Fitting an antibody Fv to a Bacillus phosphotransferase

This site on a Bacillus phosphotransferase posed a problem of mixed chemistry. Its helices and loops placed nonpolar side chains among glutamates, lysines and exposed backbone groups. Covering nonpolar surface is generally favorable, but a binder that does so also strips water from the polar neighbors and must compensate them.

The target sequence was: IIHRDMHLSNVIFKYNEFQGFIDFELLERNVRVFDLCYCCTSILSELYSDEELRRKWQHIISKIFEGYNKQNILMKEELQSIWYVMLSIQVIFITYFVQLKDLLKLNEEMFFWIFANKETIEELIESSVQI

The starting Fv was: VH: EVHLQQSGPELVKPGASVKMSCKTSGYNFDRFSMHWMKQSHGKSLEWIGGIGLIYDKITYNQKFKVRATLTVGRSSSTAYMDLRSLTSEDSAVYYCVRTGEGSQLGLAVWGAGTTVTVSS VL: DIVLTQSPGSLTVSLGQRATISCRASESLDNYPGSYVHWYQQKPGQSPKLLIYRASNLEFGIPARFNGSGSGTDFALTINPVEADDVATYFCQQSHLRRVTFGGGTKLEIK

A model of the two together, with the target as the first chain:
């Protein structure tokens, strides 16, 4: 996660020109939501290979949001943005890996999987912050 | 002290509608899902539907989808259920139920119920 | 829809004995880290009361003589020893993507 945090800074810097619009819409609105979503998508990239590992990921992110929310209450608008921020992170990585065939394919598949599983992801988030 | 205060008993004629309320206190209303259950005398529970307040998602049991409407009043921390086109088979106790905290996923907090009697 | 079948429909046991109530699901309820099956107690004129959540976890304030078990399609609630206060109807319930179904109930009586 610490290694991914350093990567996050590097990704944002490399895409300054590209991500100017996204910075105004997503990143400037809530940096802490971006950090959480970056952590979650990084873990998914390691657990993407089969359905059982993706179920484990669902439990892991539920615990991440539960633990974070107990220390720092997440606002409703922040919670509603999570799915969209996860998709945005995948677009950043798809663009970053455009010339690296295997990483491009992985991040494209992750994008479409996250897109197809909106209800599941939102249900996990909603239940994880009930305090 | 979490509390779910349900509206009082209803006596209605066949074909009428009833709108029940569930006024909540003691917790963060906007953070929890609210479910509605029907229990006919001497029988098990039937799920009518649920409403999640973070994502504004409403899910209905298909049996009730045409006749039931779940709404909330956020400023009053109150959940509502409107049930239409009542028949004698709708005579039952209706519960509002809040989910448990965190990843528990059980139905932890129950209202006392609203008794609906549909007279012939 | 997932159908939950409870058995027996009613059960009569002696005070101090073991009571076991079965709940069978029409499809597997396996999930990570456990199955989303819950157990409730309901006494006449009262709302249901949560006893066990996610198959085997005891709800706060519930006596340890209540025990949940099972996986896949087969789940059980065990009460040991049965006490007079346990006279009630018991329900299993499953949840999946905010969809809820209940078993038909098991009425427990003491000889």
């Amino acid at each position: 996660i610490i290694h991914r945090d350093m990567h996050l800074s590097n990704v944002i810097f490399k895409y300054n020109e590209f991500q100017g619009f996204i910075d105004f819409e997503l990143l400037e609105r809530n940096v802490r939501v971006f950090d959480l979503c970056y952590c979650c998508t990084s873990i998914l990239s390691e657990l993407y290979s089969d359905e059982e590992l993706r179920r484990k990921w669902q439990h892991i992110i539920s615990k991440i949001f539960e633990g974070y929310n107990k220390q720092n209450i997440l606002m409703k608008e922040e919670l509603q943005s999570i799915w969209y921020v996860m998709l945005s992170i995948q677009v950043i990585f798809i663009t970053y890996f455009v010339q690296l065939k295997d990483l491009l394919k992985l991040n494209e598949e992750m994008f479409f999987w996250i897109f197809a599983n909106k209800e599941t992801i939102e249900e996990l988030i909603e239940s994880s912050v009930q305090i | 002290e979490v509390h779910l205060q349900q509206s009082g008993p209803e006596l209605v004629k066949p074909g009428a509608s009833v709108k029940m309320s569930c006024k909540t206190s003691g917790y963060n209303f906007d953070r929890f899902s609210m479910h509605w259950m029907k229990q006919s005398h001497g029988k098990s529970l039937e799920w009518i539907g649920g409403i999640g307040l973070i994502y504004d998602k409403i899910t209905y049991n298909q049996k009730f989808k045409v006749r039931a409407t779940l709404t909330v009043g956020r400023s009053s921390s109150t959940a509502y259920m409107d049930l239409r086109s009542l028949t004698s088979e709708d005579s039952a106790v209706y519960y509002c139920v809040r989910t448990g905290e965190g990843s528990q996923l059980g139905l932890a907090v129950w209202g006392a119920g609203t008794t609906v009697t549909v007279s012939s | 829809d997932i159908v939950l079948t409870q058995s027996p429909g009613s059960l009569t046991v002696s005070l101090g004995q073991r009571a076991t109530i079965s709940c069978r699901a029409s499809e597997s309820l396996d999930n990570y880290p456990g199955s989303y099956v819950h157990w409730y107690q309901q006494k006449p004129g009262q709302s249901p009361k949560l006893l066990i959540y996610r198959a085997s976890n005891l709800e706060f304030g519930i006596p340890a003589r209540f025990n949940g078990s099972g996986s896949g399609t087969d789940f059980a609630l065990t009460i040991n020893p049965v006490e007079a206060d346990d006279v009630a109807t018991y329900f299993c319930q499953q949840s999946h993507l905010r969809r809820v179904t209940f078993g038909g109930g098991t009425k427990l009586e003491i000889k």

All structures and binding outcomes here came from a predictive model, and none was measured experimentally. Numbering is sequential along each chain and follows no antibody scheme. Binder residues and replacements are marked VH or VL, and other residues belong to the target. Each mutant was built on the best design so far, the baseline, and compared with it.

VH R31K + Y55I + S103P + L105I was far less likely to bind than the start, by the model. Originally, VH R31 hydrogen bonded to N69 and the L74 backbone, while VH Y55 lay against L79, Q80, E122 and E126 and bonded to the L79 backbone. The mutant could not be placed reliably. Losing the guanidinium group or the ring may have mattered most, since VH S103 and VH L105 had only grazed the target.

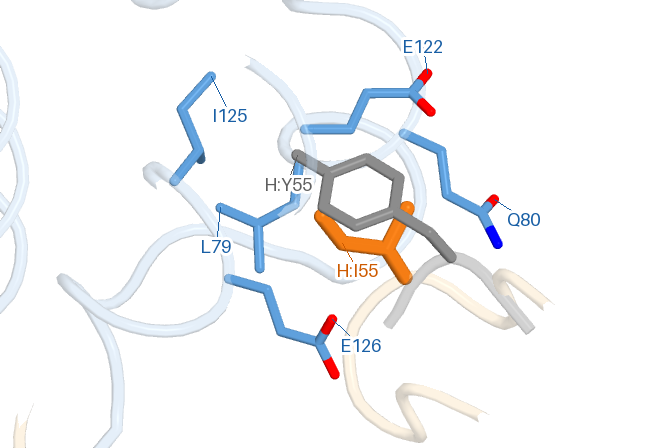
VH Y55I is shown with the old side chain in gray, the new one in orange, and target L79, Q80, E122, I125 and E126 in blue. Only one of the repeated predictions is pictured each time, with dashes for its possible hydrogen bonds; the text goes by what most predictions agree on, which may be fewer bonds.

VH S33R + G52S + Y55F + T99Q was predicted to be more likely to bind and became the baseline. VH R33 traded the serine's backbone hydrogen bond to Q130 for a salt bridge with E126, to which VH S52 also hydrogen bonded. VH F55 gave up the bond to L79 but extended the ring's contacts to I125, and VH Q99 lost the threonine's bond to Q130. Pairing an acid while covering nearby nonpolar surface plausibly outweighed the losses, though no replacement could be credited alone.

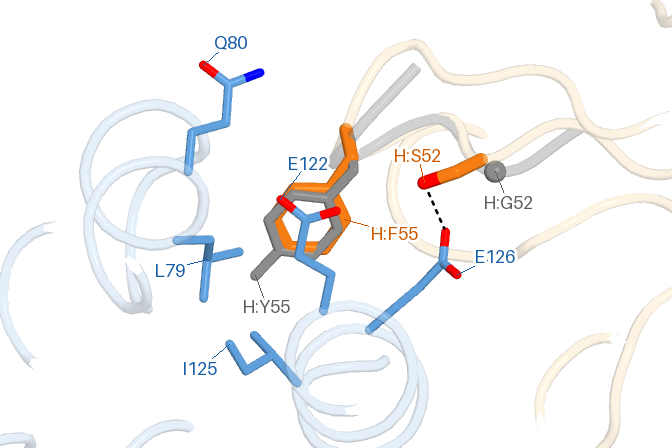
VH Y55F + G52S is shown beside target L79, Q80, E122, I125 and E126.

The model found VH R31Q + L53D + G100N + S103T much less likely to bind and gave it no dependable position. VH R31 had been bonding to the backbones of L74 and V129, which a shorter, neutral glutamine might not manage. The other replaced residues had made little contact.

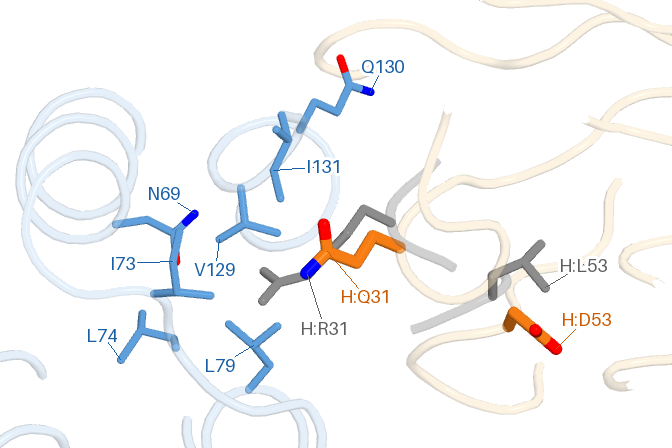
VH R31Q + L53D is shown near target N69, L74, L79 and V129.

VH R33K + F55Y + G102F + L105T lowered the predicted likelihood of binding. VH K33 kept the positive charge but lost the E126 salt bridge, suggesting that arginine's reach and shape mattered. VH Y55 regained the L79 bond and lost I125, while VH F102 kept a backbone bond to S127 but lost the one to Q130.

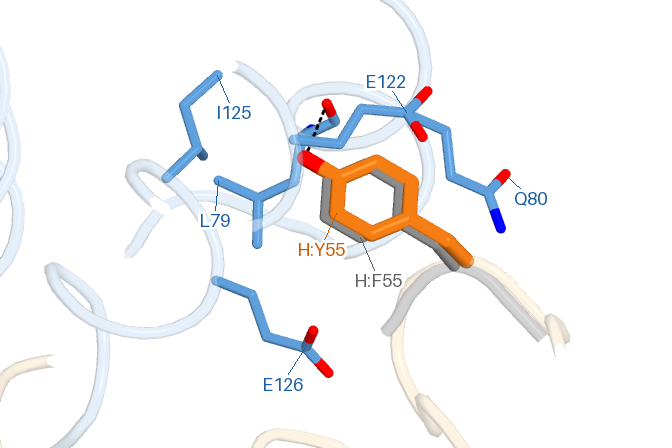
VH F55Y is shown against target L79, Q80, E122, I125 and E126.

With VH S52N + I54L + F55H + D56E, binding was far less likely by the model, and no trustworthy complex emerged. This loop had supplied the VH S52 bond to E126, the packing of VH I54 and VH F55 around L79, and the VH D56 salt bridge to K76. Even chemically similar residues may disturb a close fit when changed together.

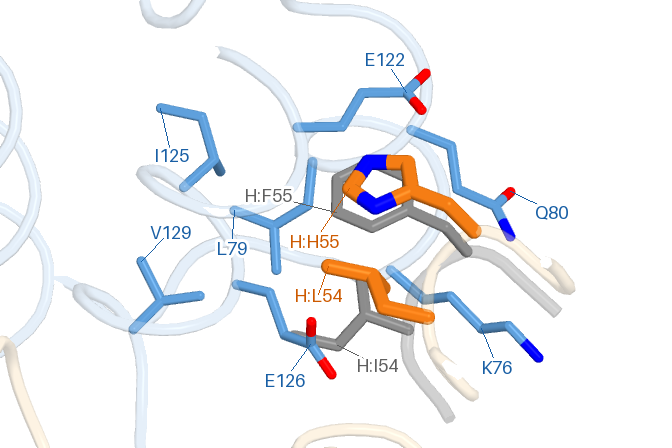
VH I54L + F55H is shown with target K76, L79, Q80, I125 and E126.

VH E101G + VL R98W was more likely to bind, by the model, and was carried forward. VL R98 had rested against E119 and E123 without a salt bridge. Tryptophan covered both, added E122 and hydrogen bonded to the E119 backbone. Glutamates have nonpolar stems, which may explain how a broad ring suited an acidic patch. VH G101 also gained a backbone bond to Q130, so either replacement could have helped.

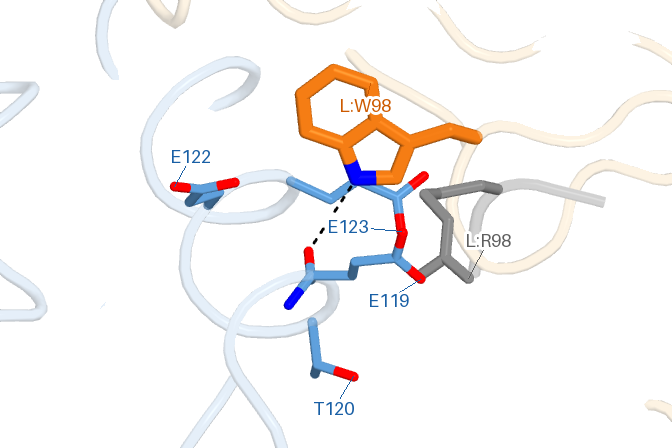
VL R98W is shown beside target E119, T120, E122 and E123.

VH R31E + F32R made predicted binding far less likely. VH E31 touched I131 but lost the arginine's bonds to L74, V129 and Q130, as might be expected when a carboxylate replaces a hydrogen bond donor near backbone carbonyls. VH R32 added a bond to Q130, but the neighboring VH R33 lost its salt bridge to E126.

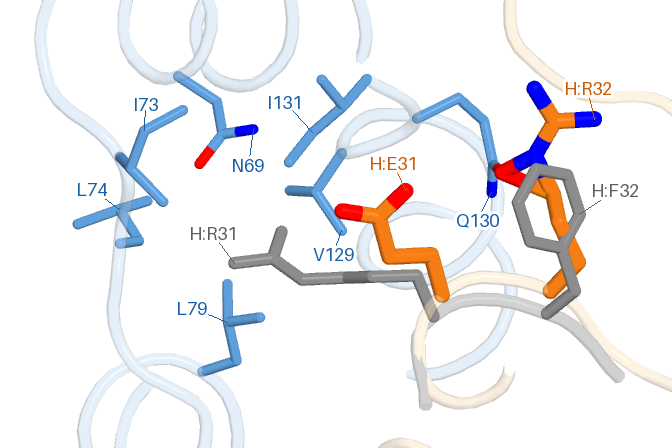
VH R31E + F32R is shown near target L74, V129, Q130 and I131.

VH R31H + F55N + G101L was much less likely to bind, according to the model, and its placement was uncertain. It removed both the arginine that reached the target backbone and the ring that covered L79 and I125. Leucine may also have restricted the loop where VH G101 had bonded to Q130.

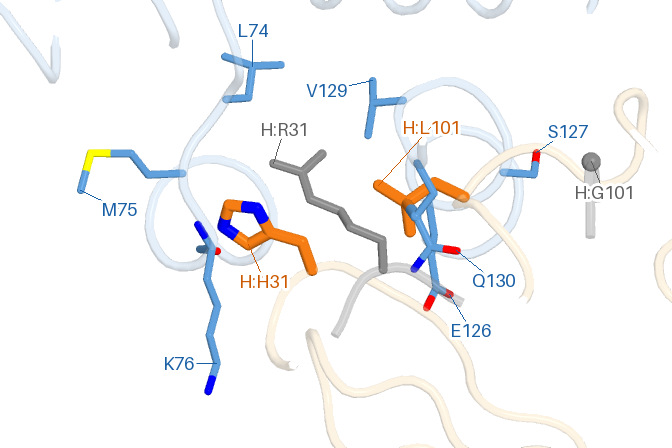
VH R31H + G101L is shown with target L74, S127, V129 and Q130.

The model judged VH I54N + S103R + VL P33A less likely to bind. VH N54 kept the isoleucine's contacts and added a hydrogen bond to E126. VH R103 exchanged a bond to E123 for a salt bridge with E66, but sat near the positive K63, and VL A33 lost the proline's contact with H59. The new polar bonds perhaps failed to repay the repulsion and the cost of shedding water.

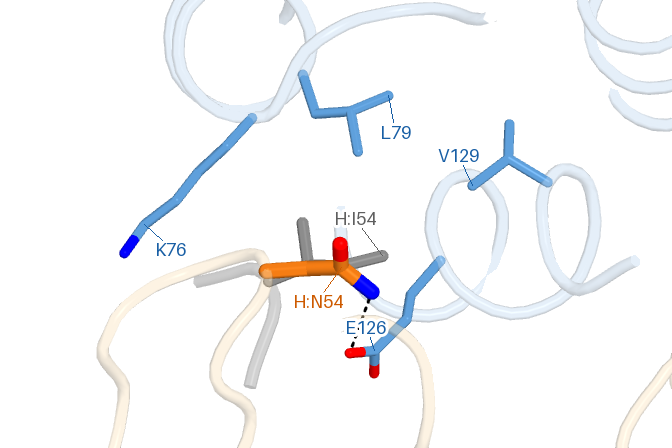
VH I54N is shown among target K76, L79, E126 and V129.

For VH F32R + R33A + I54P, computed binding was far less likely, with no reliable arrangement. The ring that had rested on Q130 was gone, and alanine could not form the E126 salt bridge. Proline may also have distorted the backbone through which VH I54 had bonded to Q80.

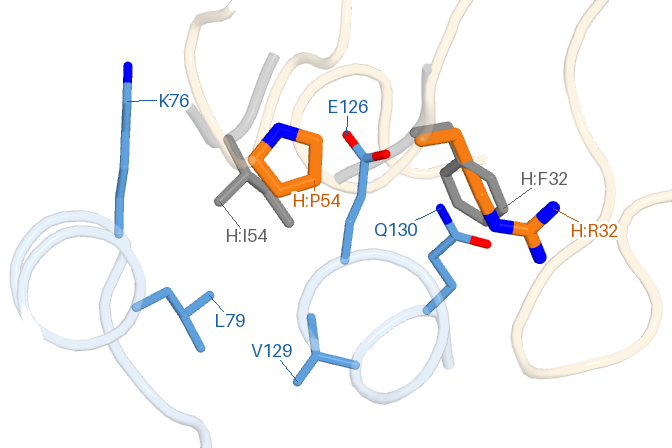
VH I54P + F32R is laid onto the baseline's pose near target K76, L79, E126 and Q130.

VH R31V + F55A + VL W98K was far less likely to bind, by the model, and could not be positioned with confidence. Valine lacked the arginine's side-chain donors, and both rings that had flanked E122 were removed. A lysine intended by its charge to suit acidic surroundings evidently did not compensate.

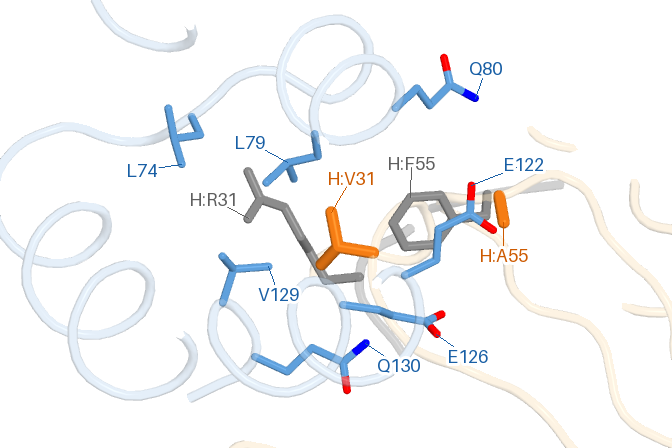
VH R31V + F55A is shown beside target L74, L79, E122, E126 and V129.

VH S52G + Q99T + VL P33D raised the predicted likelihood of binding and became the baseline. The VH replacements restored starting residues, giving up the serine's bond to E126, and VL D33 only brushed H59, where proline had packed. These local contacts did not explain the gain. A small shift in fit may have contributed: VL Y32 left K56 and gained Q58 and L124, while the VH L53 backbone bonded to K76 again.

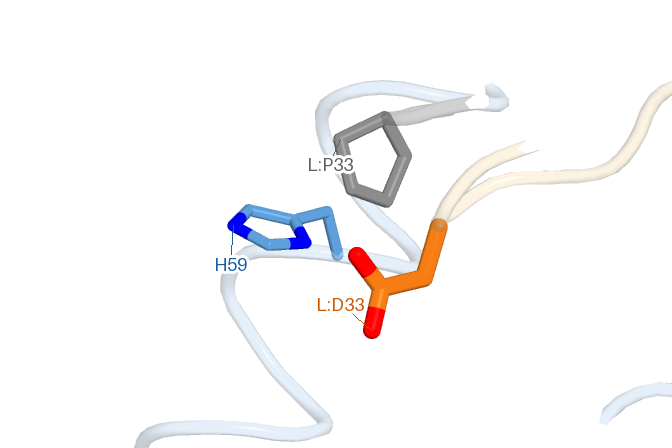
VL P33D is shown next to target H59.

VH R33S + F55Y + G101P + VL W98R was less likely to bind in the prediction. VH S33 lost the E126 salt bridge and VH Y55 lost I125, although VH P101 settled against Q130. VL R98 formed salt bridges with E123 and E126, but covered less of the acidic helix than tryptophan had. Matching charges was apparently not enough to offset these losses.

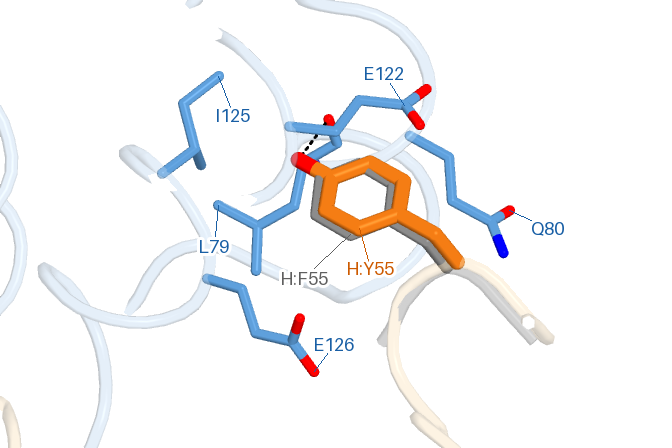
VH F55Y is shown with target L79, Q80, E122, I125 and E126.

By the model, VH F32T + VL Y32I made binding less likely. VH T32 scarcely reached Q130, on which phenylalanine had rested. VL Y32 had spanned R55, Q58, H59 and L124, whereas isoleucine met only K56 and H59. Both positions probably benefited from a broad ring, though their effects were not separated.

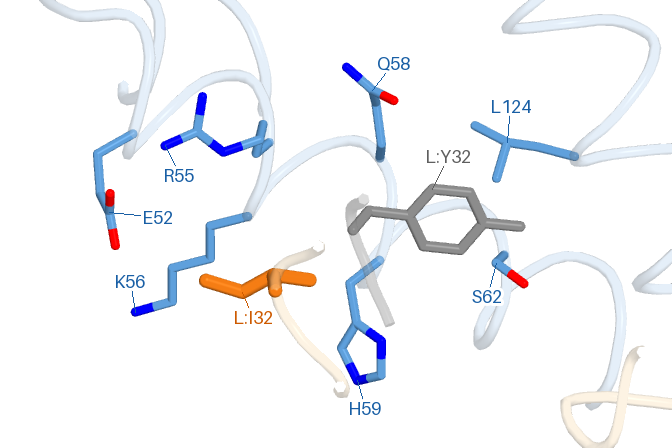
VL Y32I is shown near target R55, K56, Q58, H59 and L124.

VH F55Y + VL Y32L + G34L + W98R was predicted to be less likely to bind. VH Y55 again exchanged I125 for the L79 bond, and neither new leucine held a steady contact. VL R98 paired with E122 and E126 in place of the tryptophan's packing, another hint that salt bridges did not make up for lost aromatic coverage.

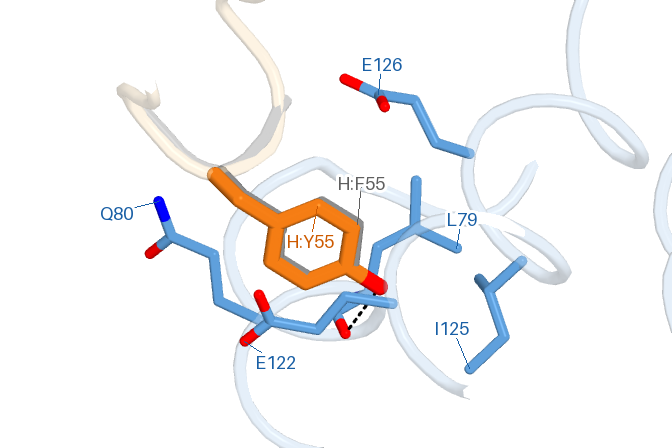
VH F55Y is shown beside target L79, Q80, E122, I125 and E126.

VH L105D + VL N31F was about as likely to bind as the baseline, by the model, and was not kept. VH D105 lost a marginal contact with S127, and VL F31 only skimmed R55, as asparagine had. Both positions seemed peripheral, and small gains and losses elsewhere may have balanced.

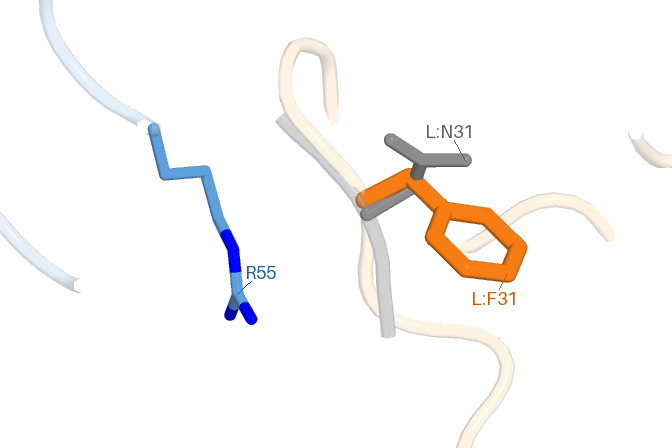
VL N31F is shown next to target R55.

VH F55L + T99H + G101D left the Fv far less likely to bind, according to the model. VH L55 retained Q80 and E122 but lost L79, I125 and E126, suggesting that nonpolar character without the ring's breadth was insufficient. VH H99 gained packing and a hydrogen bond at Q130, while VH D101 made no stable contact.

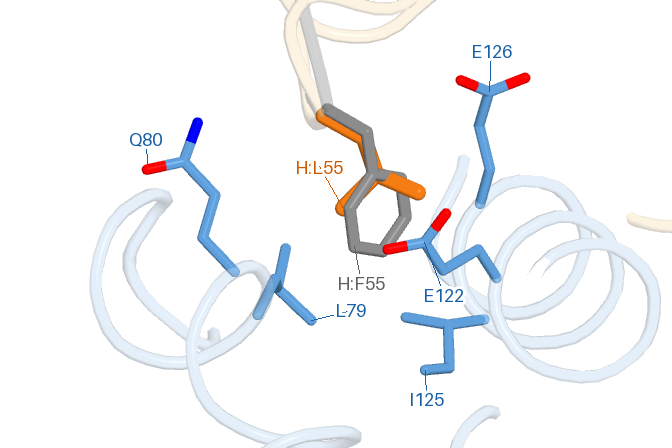
VH F55L is shown against target L79, Q80, E122, I125 and E126.

The best design overall carried VH S33R + Y55F + E101G + VL P33D + R98W and was far more likely to bind than the start, by the model.

Its sequence was: VH: EVHLQQSGPELVKPGASVKMSCKTSGYNFDRFRMHWMKQSHGKSLEWIGGIGLIFDKITYNQKFKVRATLTVGRSSSTAYMDLRSLTSEDSAVYYCVRTGGGSQLGLAVWGAGTTVTVSS VL: DIVLTQSPGSLTVSLGQRATISCRASESLDNYDGSYVHWYQQKPGQSPKLLIYRASNLEFGIPARFNGSGSGTDFALTINPVEADDVATYFCQQSHLWRVTFGGGTKLEIK

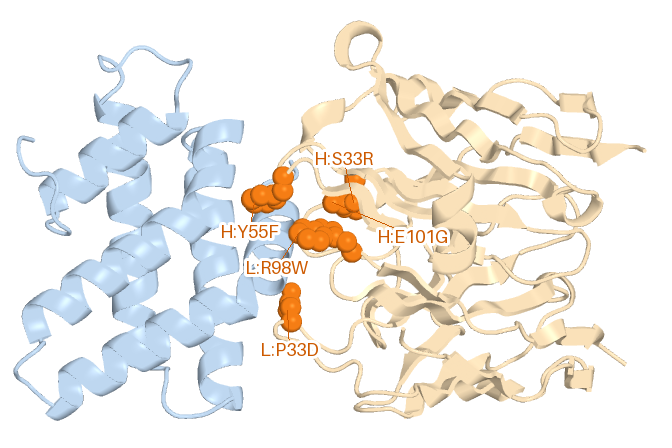
The final complex is shown with the target in pale blue, the binder in pale orange, and side chains that differ from the start as orange spheres.

Because every mutant combined replacements, preferences at single positions remained inferences. The predictions favored aromatic coverage of the helices: phenylalanine at VH 55 against L79, I125 and their neighbors, tryptophan at VL 98 across E119, E122, E123 and E126, and tyrosine at VL 32 near H59 and L124. VH I54 on L79 and VH F32 on Q130 extended that packing. Around it they favored well-placed polar partners, with arginine at VH 31 for N69 and the L74 and V129 backbones, arginine at VH 33 for E126, and the retained salt bridges from VH D56 to K76 and VH K57 to E119. Glycine appeared to suit VH 101.

The predictions disfavored mutants that replaced either arginine, put tyrosine or a smaller side chain at VH 55, or exchanged the VL rings for aliphatic or charged residues. Extra hydrogen bonds and salt bridges repeatedly failed to rescue predicted binding once those rings or arginines were lost.